How does an antibody grip a helical surface where greasy side chains lie among charged ones? Aromatic rings and leucine favor close nonpolar contact, while the acids and bases beside them need water or a polar partner. That is the problem posed by our target, a cytotoxin from Thermodesulfobacteriota, or possibly one domain of it.

The target sequence is: MKHRFTRRFEKAYARLPEDVKGLFDKKLNQFLQNPWYPSFRTKRIRSTGNVWEARLTKKYRFTFEINQDVIIFRNIGSHDIIDGEKD

Our starting antibody Fv is: VH: EVQLVESGGGLVQPGGSLRLSCAASGFTISNYAIHWVRQSPGKGLEWVARIKSNSGSTRYADSVKGRFTISADTSKNTAYLQMNSLRAEDTAIYYCSRSRQLNPRVFYYWGQGTLVTVSS VL: DIQMTQSPILLSASVGDRVTITCRASQDIDYRLAWYQQRTNGSPRLLIYSADNLQSGVPSRFSGSRSGTDFTLTISSLQPEDEADYYCQQAYDELLTFGAGTKVEIK

The two are predicted to dock like this:
């Protein structure tokens, strides 16, 4: 799938530990080919219309939306980022 | 630790050929765009080519299109720049560089460079 | 091609000075600009990406900003080790281009 990173995502990514950045980079192609691959545990965020979360590690998540076959990456960080999507 | 080590530079006559190598360690090249960037006193820093080895996608600067070929061997974790029909204006230090998935057009890591001199 | 115009070409300053380097793009490139440092006999090193994001391991005295097509690299308090050449680079178009560079020397 095609994809885009928001500026919010880029700033959040910049604050990640280097090993977490490396893991996201390593996993991105697999995610773009199949966002529903079981290890990502992808699910819609309750109370949002079209925002999804996916798991990167036990601690780290990222959020995205899908618009016309384009994945738009919204945020990345600890599980607290999910609450930011509900506003 | 991410490292990029270039090799294969040297003195060559105009019209000649050289193959540069970029040996990568600390990461798998199939996950990243690999670039060649050259630097000369007259032209400064100049992007040359990139490869995304997961897709085989390549792009070239107009100044080298048709003469240079970028490639990768993922089993050796190495990228290559085949340079044919070399000209005096190709004289430069050639750097190999790695991007990140977030910014595939930004040069996050650089090797030490290898000198190519094209002279009669 | 997108032309990147850097100024000044040469900047001479004292340790502790605030130093500002400007880069102008010939068209809108959004925030897709990177800054590099190159010390004598060294390879380029990424300082700033996406106009204002500090690369890991770069001292916090370095910062970047954008106003339209004008981009600025700032060193808040110049240190001796900051004597180097500085380059901007647009990451917007597939045909990547660099500025001509700014030499920063310690007085």

Numbering runs sequentially along each chain. Antibody residues are marked VH or VL, and unmarked ones belong to the target. Every structure and binding outcome here comes from computation, and none has been measured.

In the starting model, CDR-H3 sets VH L102 against F5, F9, E10 and Y13, while VH R100 forms salt bridges with E18 and D25. The light chain meets R7, E10, K11 and E18. We compare each mutant with the reference, the best design so far.

We begin with VH N31S, which leaves the ranking essentially unchanged. Asparagine and serine alike only graze K26 from CDR-H1, so shortening this polar side chain seems to cost little. We keep the starting reference.

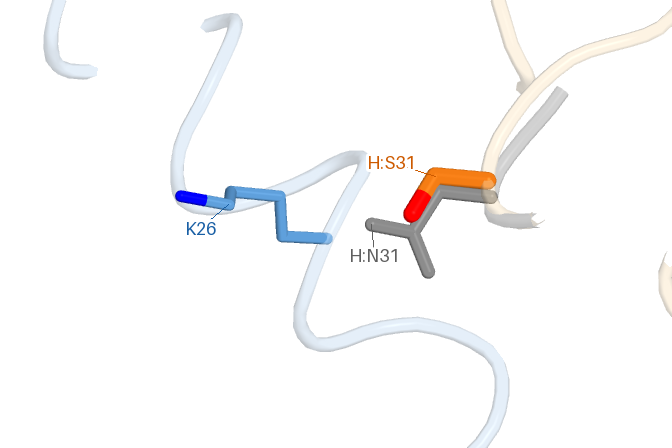
VH N31S near K26, with the old side chain gray, the new one orange and target residues blue. Dashes in these pictures mark polar contacts in a single prediction; some don't hold up in repeat predictions, and the text doesn't count them.

VH N31K+Q101R+N103I+F107G ranks far lower and yields no reliable model of the complex. In the reference, VH Q101 hydrogen-bonds to the D25 backbone and rests against L28. Arginine may fit poorly there, and glycine at VH 107 may loosen CDR-H3, but we cannot separate these effects.

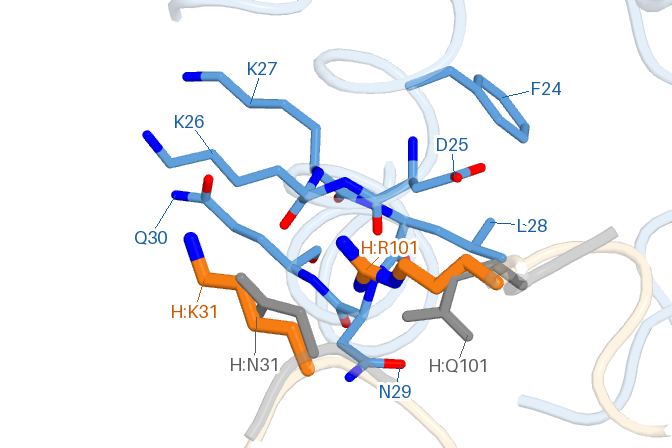
VH Q101R and VH N31K, laid onto the earlier design's pose, with F24 through Q30.

VH Y32G with VL Y31F+S50R+N53D brings a large predicted loss, again without a trustworthy pose. The replacements remove a ring that lies against D25, along with the groups that hydrogen-bond to E10 and K11. The new charges look complementary on paper, but matching charges also need suitable geometry.

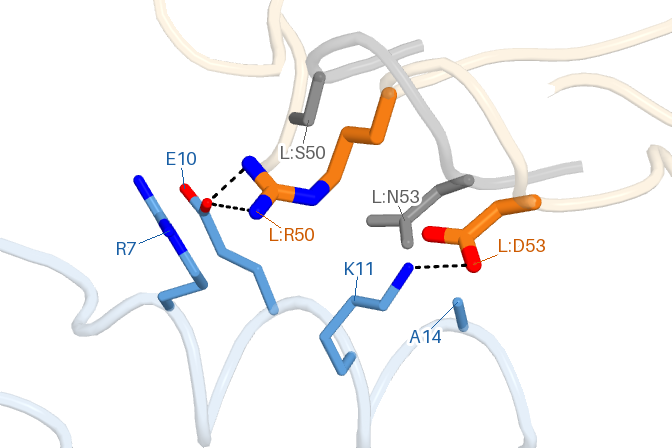
VL N53D and VL S50R with R7, E10, K11 and A14.

VH L102G, on its own, ranks far lower, and its placement on the target becomes uncertain. Glycine has nothing to offer F5, F9, E10 and Y13 in place of leucine, and it makes the loop more flexible. We can infer that this side chain is an anchor.

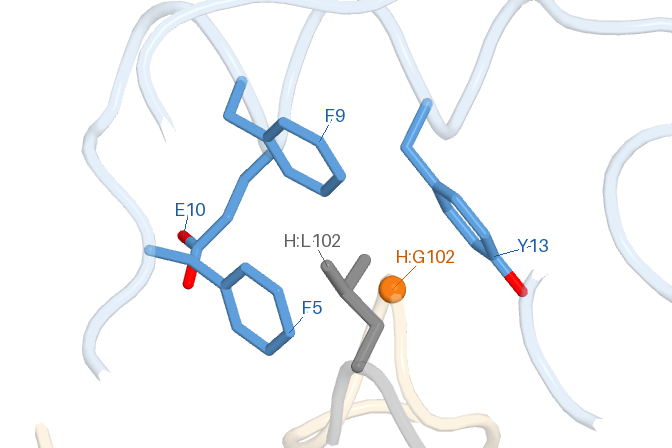
VH L102G with F5, F9, E10 and Y13.

For VH S30T+L102N+Y109F with VL S50E, the predicted loss is large and no dependable pose emerges. Asparagine would put a polar amide among aromatic rings, and glutamate would bring a negative charge to where VL S50 hydrogen-bonds to E10. Either could hurt, though neither is tested alone.

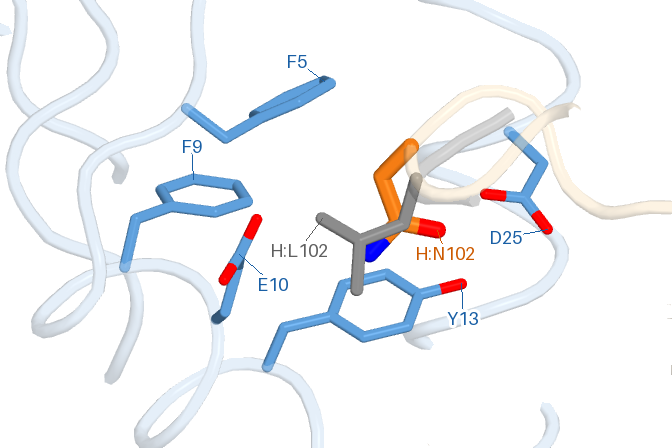
VH L102N with F5, F9, E10, Y13 and D25.

VH N31Y+Y32H with VL Y31V ranks lower. Valine at VL 31 still touches R7 but cannot make tyrosine's hydrogen bond to E10. Histidine at VH 32 only skims D25, and VH Q101 loses its bond to that residue's backbone. The new VH Y31 merely brushes N29, apparently too little to compensate.

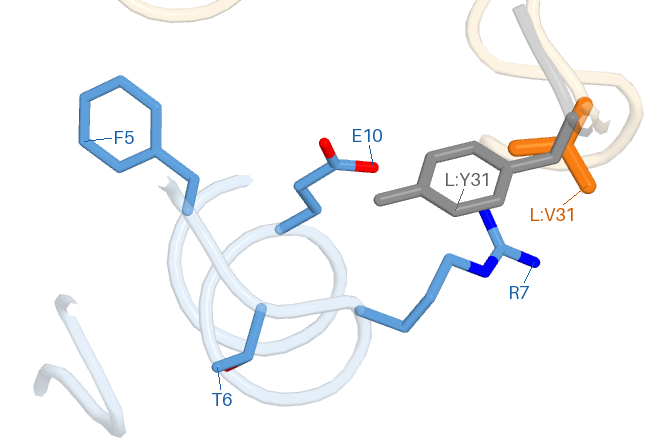
VL Y31V with F5, T6, R7 and E10.

VH Q101S+L102V with VL R32Y+Y49F gives a predicted gain and becomes the reference. Valine keeps leucine's partners and adds F24. Serine gives up L28 but hydrogen-bonds to D25, as VH Y32 now does, and VH N54 bonds to N29. In the light chain, the framework residue VL F49 settles against A14, while VL 32 loses its salt bridge to E10. Smaller side chains may let CDR-H3 sit closer, but the credit belongs to the set.

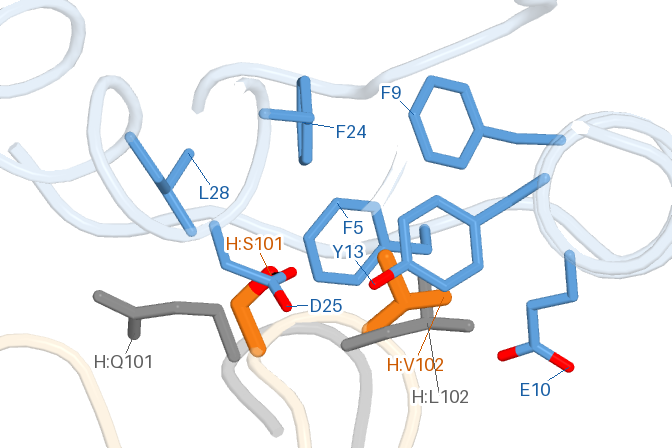
VH L102V and VH Q101S with F5, F9, E10, Y13, F24, D25 and L28.

VH N31S+K52D+N103F ranks far higher, and we carry all of it forward. Where asparagine hardly reached E10, VH F103 lies against both E10 and Y13, plausibly extending the nonpolar contact beside VH V102. VH 31 stays peripheral, and VH 52 in CDR-H2 has no lasting target contact with either charge. VL S56 gains contact with E18, while VH Y32 loses its bond to D25. The new ring is an attractive explanation, though it is not isolated.

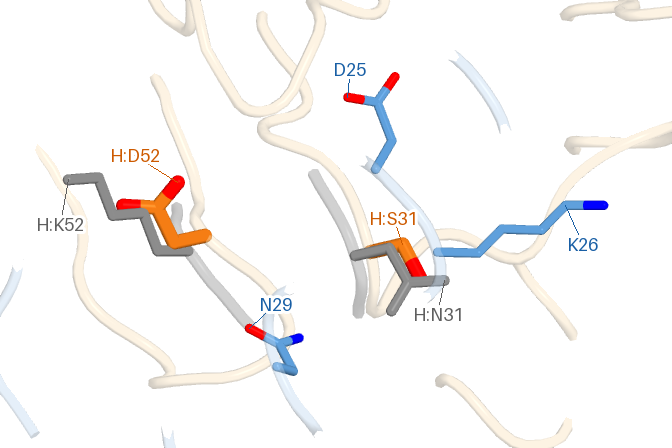
VH N31S and VH K52D with D25, K26 and N29.

VH S31G with VL Y31W+S56R produces a large predicted loss. Tryptophan retains R7 but gives up tyrosine's contact with K11 and its hydrogen bond to E10. Arginine touches E18 as serine did, without forming a salt bridge, and glycine loses the faint contacts of VH S31. As with valine earlier, the missing hydroxyl at VL 31 may matter.

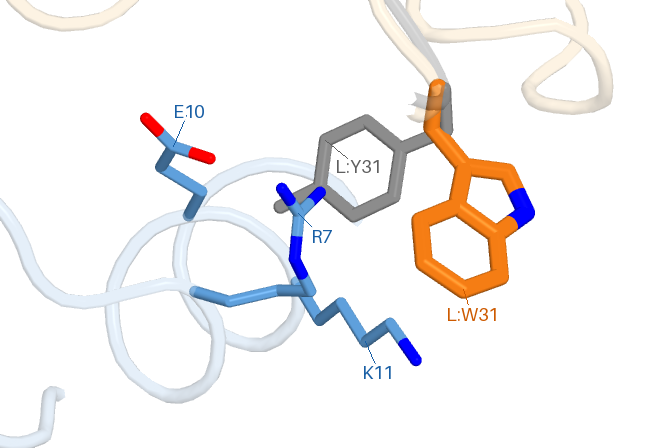
VL Y31W with R7, E10 and K11.

VH S30Y+V102L with VL F49L ranks far below the reference. Leucine at VH 102 still meets the aromatic cluster but loses E10, and VL L49 scarcely reaches A14. The hydrogen bonds from the VH 30 backbone and VH N54 to N29 disappear, as does that from VH S101 to D25. Added bulk may be shifting the heavy chain out of position.

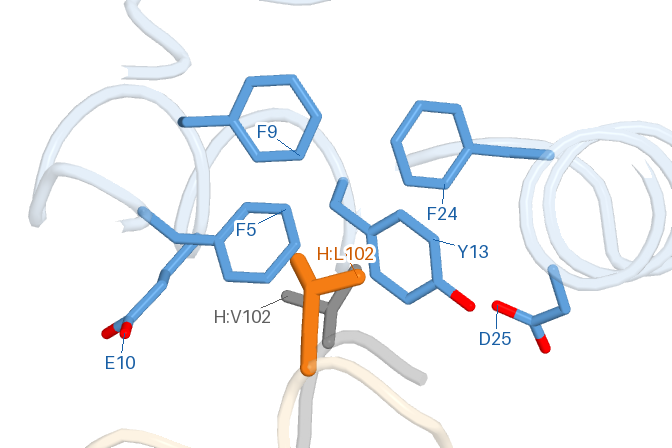
VH V102L with F5, F9, E10, Y13, F24 and D25.

A large predicted loss also follows VH Y32P+F103W with VL Y32D. Proline abandons D25, and aspartate drops the hydrogen bond that VL Y32 makes to E10 in the current reference. Tryptophan reaches on to A14, but neighboring VH V102 loses F9 and E10, perhaps displaced by the larger ring. The salt bridge to R7 moves from VL D30 to VL D52.

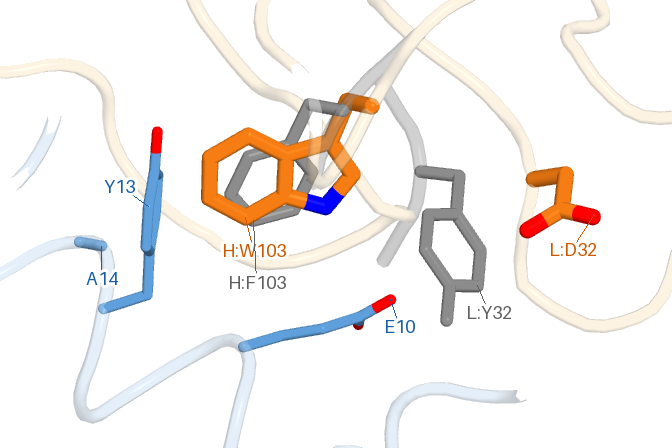
VH F103W and VL Y32D with E10, Y13 and A14.

VH R100T+F103S with VL Y32R+F49Y ranks lower. Threonine still touches Y13, but it lacks arginine's hydrogen bond there, its contact with K21 and its salt bridges to E18 and D25. Serine at VH 103 leaves the interface. VL R32 regains its salt bridge to E10 and VL Y49 keeps A14, which apparently cannot offset the losses in CDR-H3.

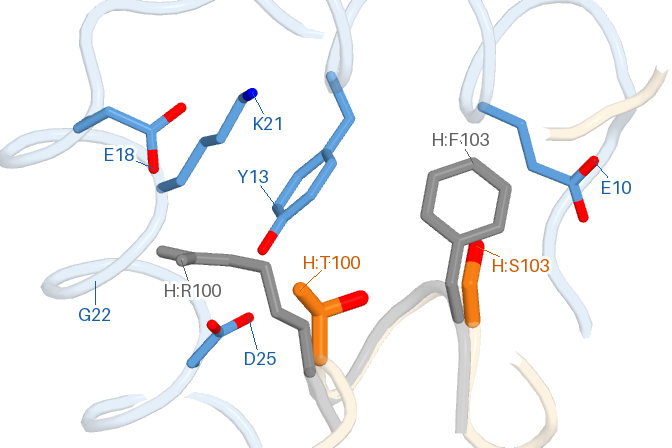
VH R100T and VH F103S with E10, Y13, E18, K21, G22 and D25.

VH Y108F ranks higher and takes over as the reference. Neither ring makes sustained contact with the target, although VH Y32 recovers its hydrogen bond to D25. Removing the hydroxyl may adjust how CDR-H3 is supported, but direct contacts do not explain the gain.

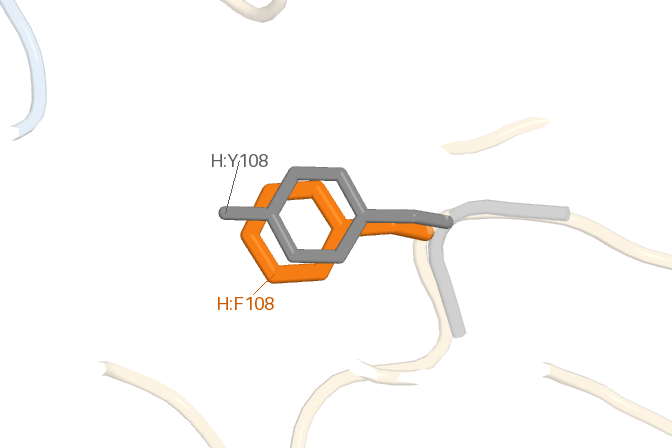
VH Y108F, with no target residue close enough to be drawn.

With VH V102M, the ranking falls steeply. Methionine touches the same residues as valine, yet VH S30 and VH Y32 lose their hydrogen bonds to N29 and D25, and VH N54 packs less against N29. New contacts elsewhere do not make up for this. Nonpolar character alone seems insufficient, and the longer, flexible chain probably seats the antibody differently.

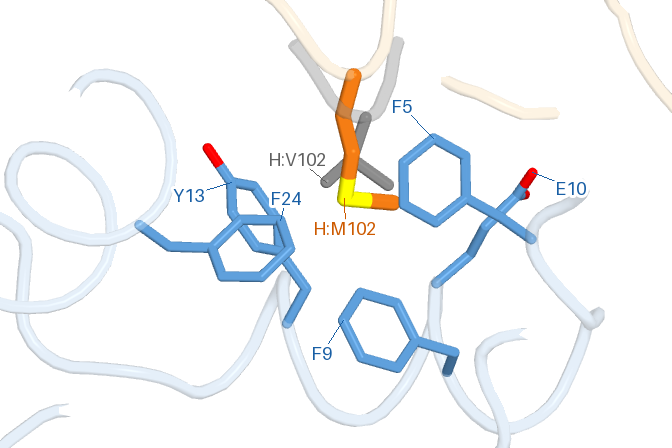
VH V102M with F5, F9, E10, Y13 and F24.

VL Y32E ranks about level, so the reference stands. Tyrosine only grazes E10 in this background, and glutamate puts a like charge near it. VL D52 gains a salt bridge to R7, while VH S30, N54 and V102 lose some contact. These changes may cancel, or the position may simply be tolerant.

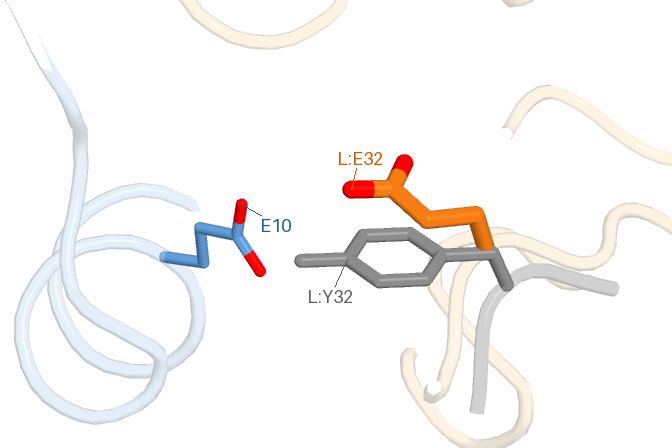
VL Y32E with E10.

The best design overall carries VH N31S+K52D+Q101S+L102V+N103F+Y108F and VL R32Y+Y49F. It ranks far higher than the start and has a confidently predicted interface.

Its sequence is: VH: EVQLVESGGGLVQPGGSLRLSCAASGFTISSYAIHWVRQSPGKGLEWVARIDSNSGSTRYADSVKGRFTISADTSKNTAYLQMNSLRAEDTAIYYCSRSRSVFPRVFFYWGQGTLVTVSS VL: DIQMTQSPILLSASVGDRVTITCRASQDIDYYLAWYQQRTNGSPRLLIFSADNLQSGVPSRFSGSRSGTDFTLTISSLQPEDEADYYCQQAYDELLTFGAGTKVEIK

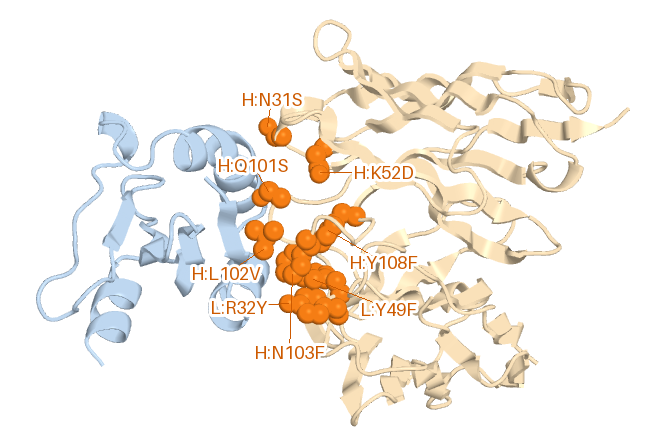
The final complex, with the target pale blue, the antibody pale orange and side chains that differ from the start as orange spheres.

So what does this target want? The predictions favor a compact, branched nonpolar side chain at VH 102, against F5, F9, Y13 and F24. Valine serves best here, while glycine and methionine each bring a large predicted loss. Beside it, the higher-ranking designs have phenylalanine at VH 103 over E10 and Y13, arginine at VH 100 between E18 and D25, and a small hydrogen-bonding serine at VH 101, though these preferences rest on combined replacements.

Around that core, the models favor tyrosines at VH 32 and VL 31 to bond with D25 and E10, VH S30 and VH N54 to hold N29, and phenylalanine at VL 49 against A14. Phenylalanine at VH 108 appears to help indirectly, and VH 31 and VL 32 allow some variation. The predictions argue against emptying or lengthening the central anchor, stripping hydrogen-bonding groups from its surroundings, and counting on a new charge just because its opposite lies nearby.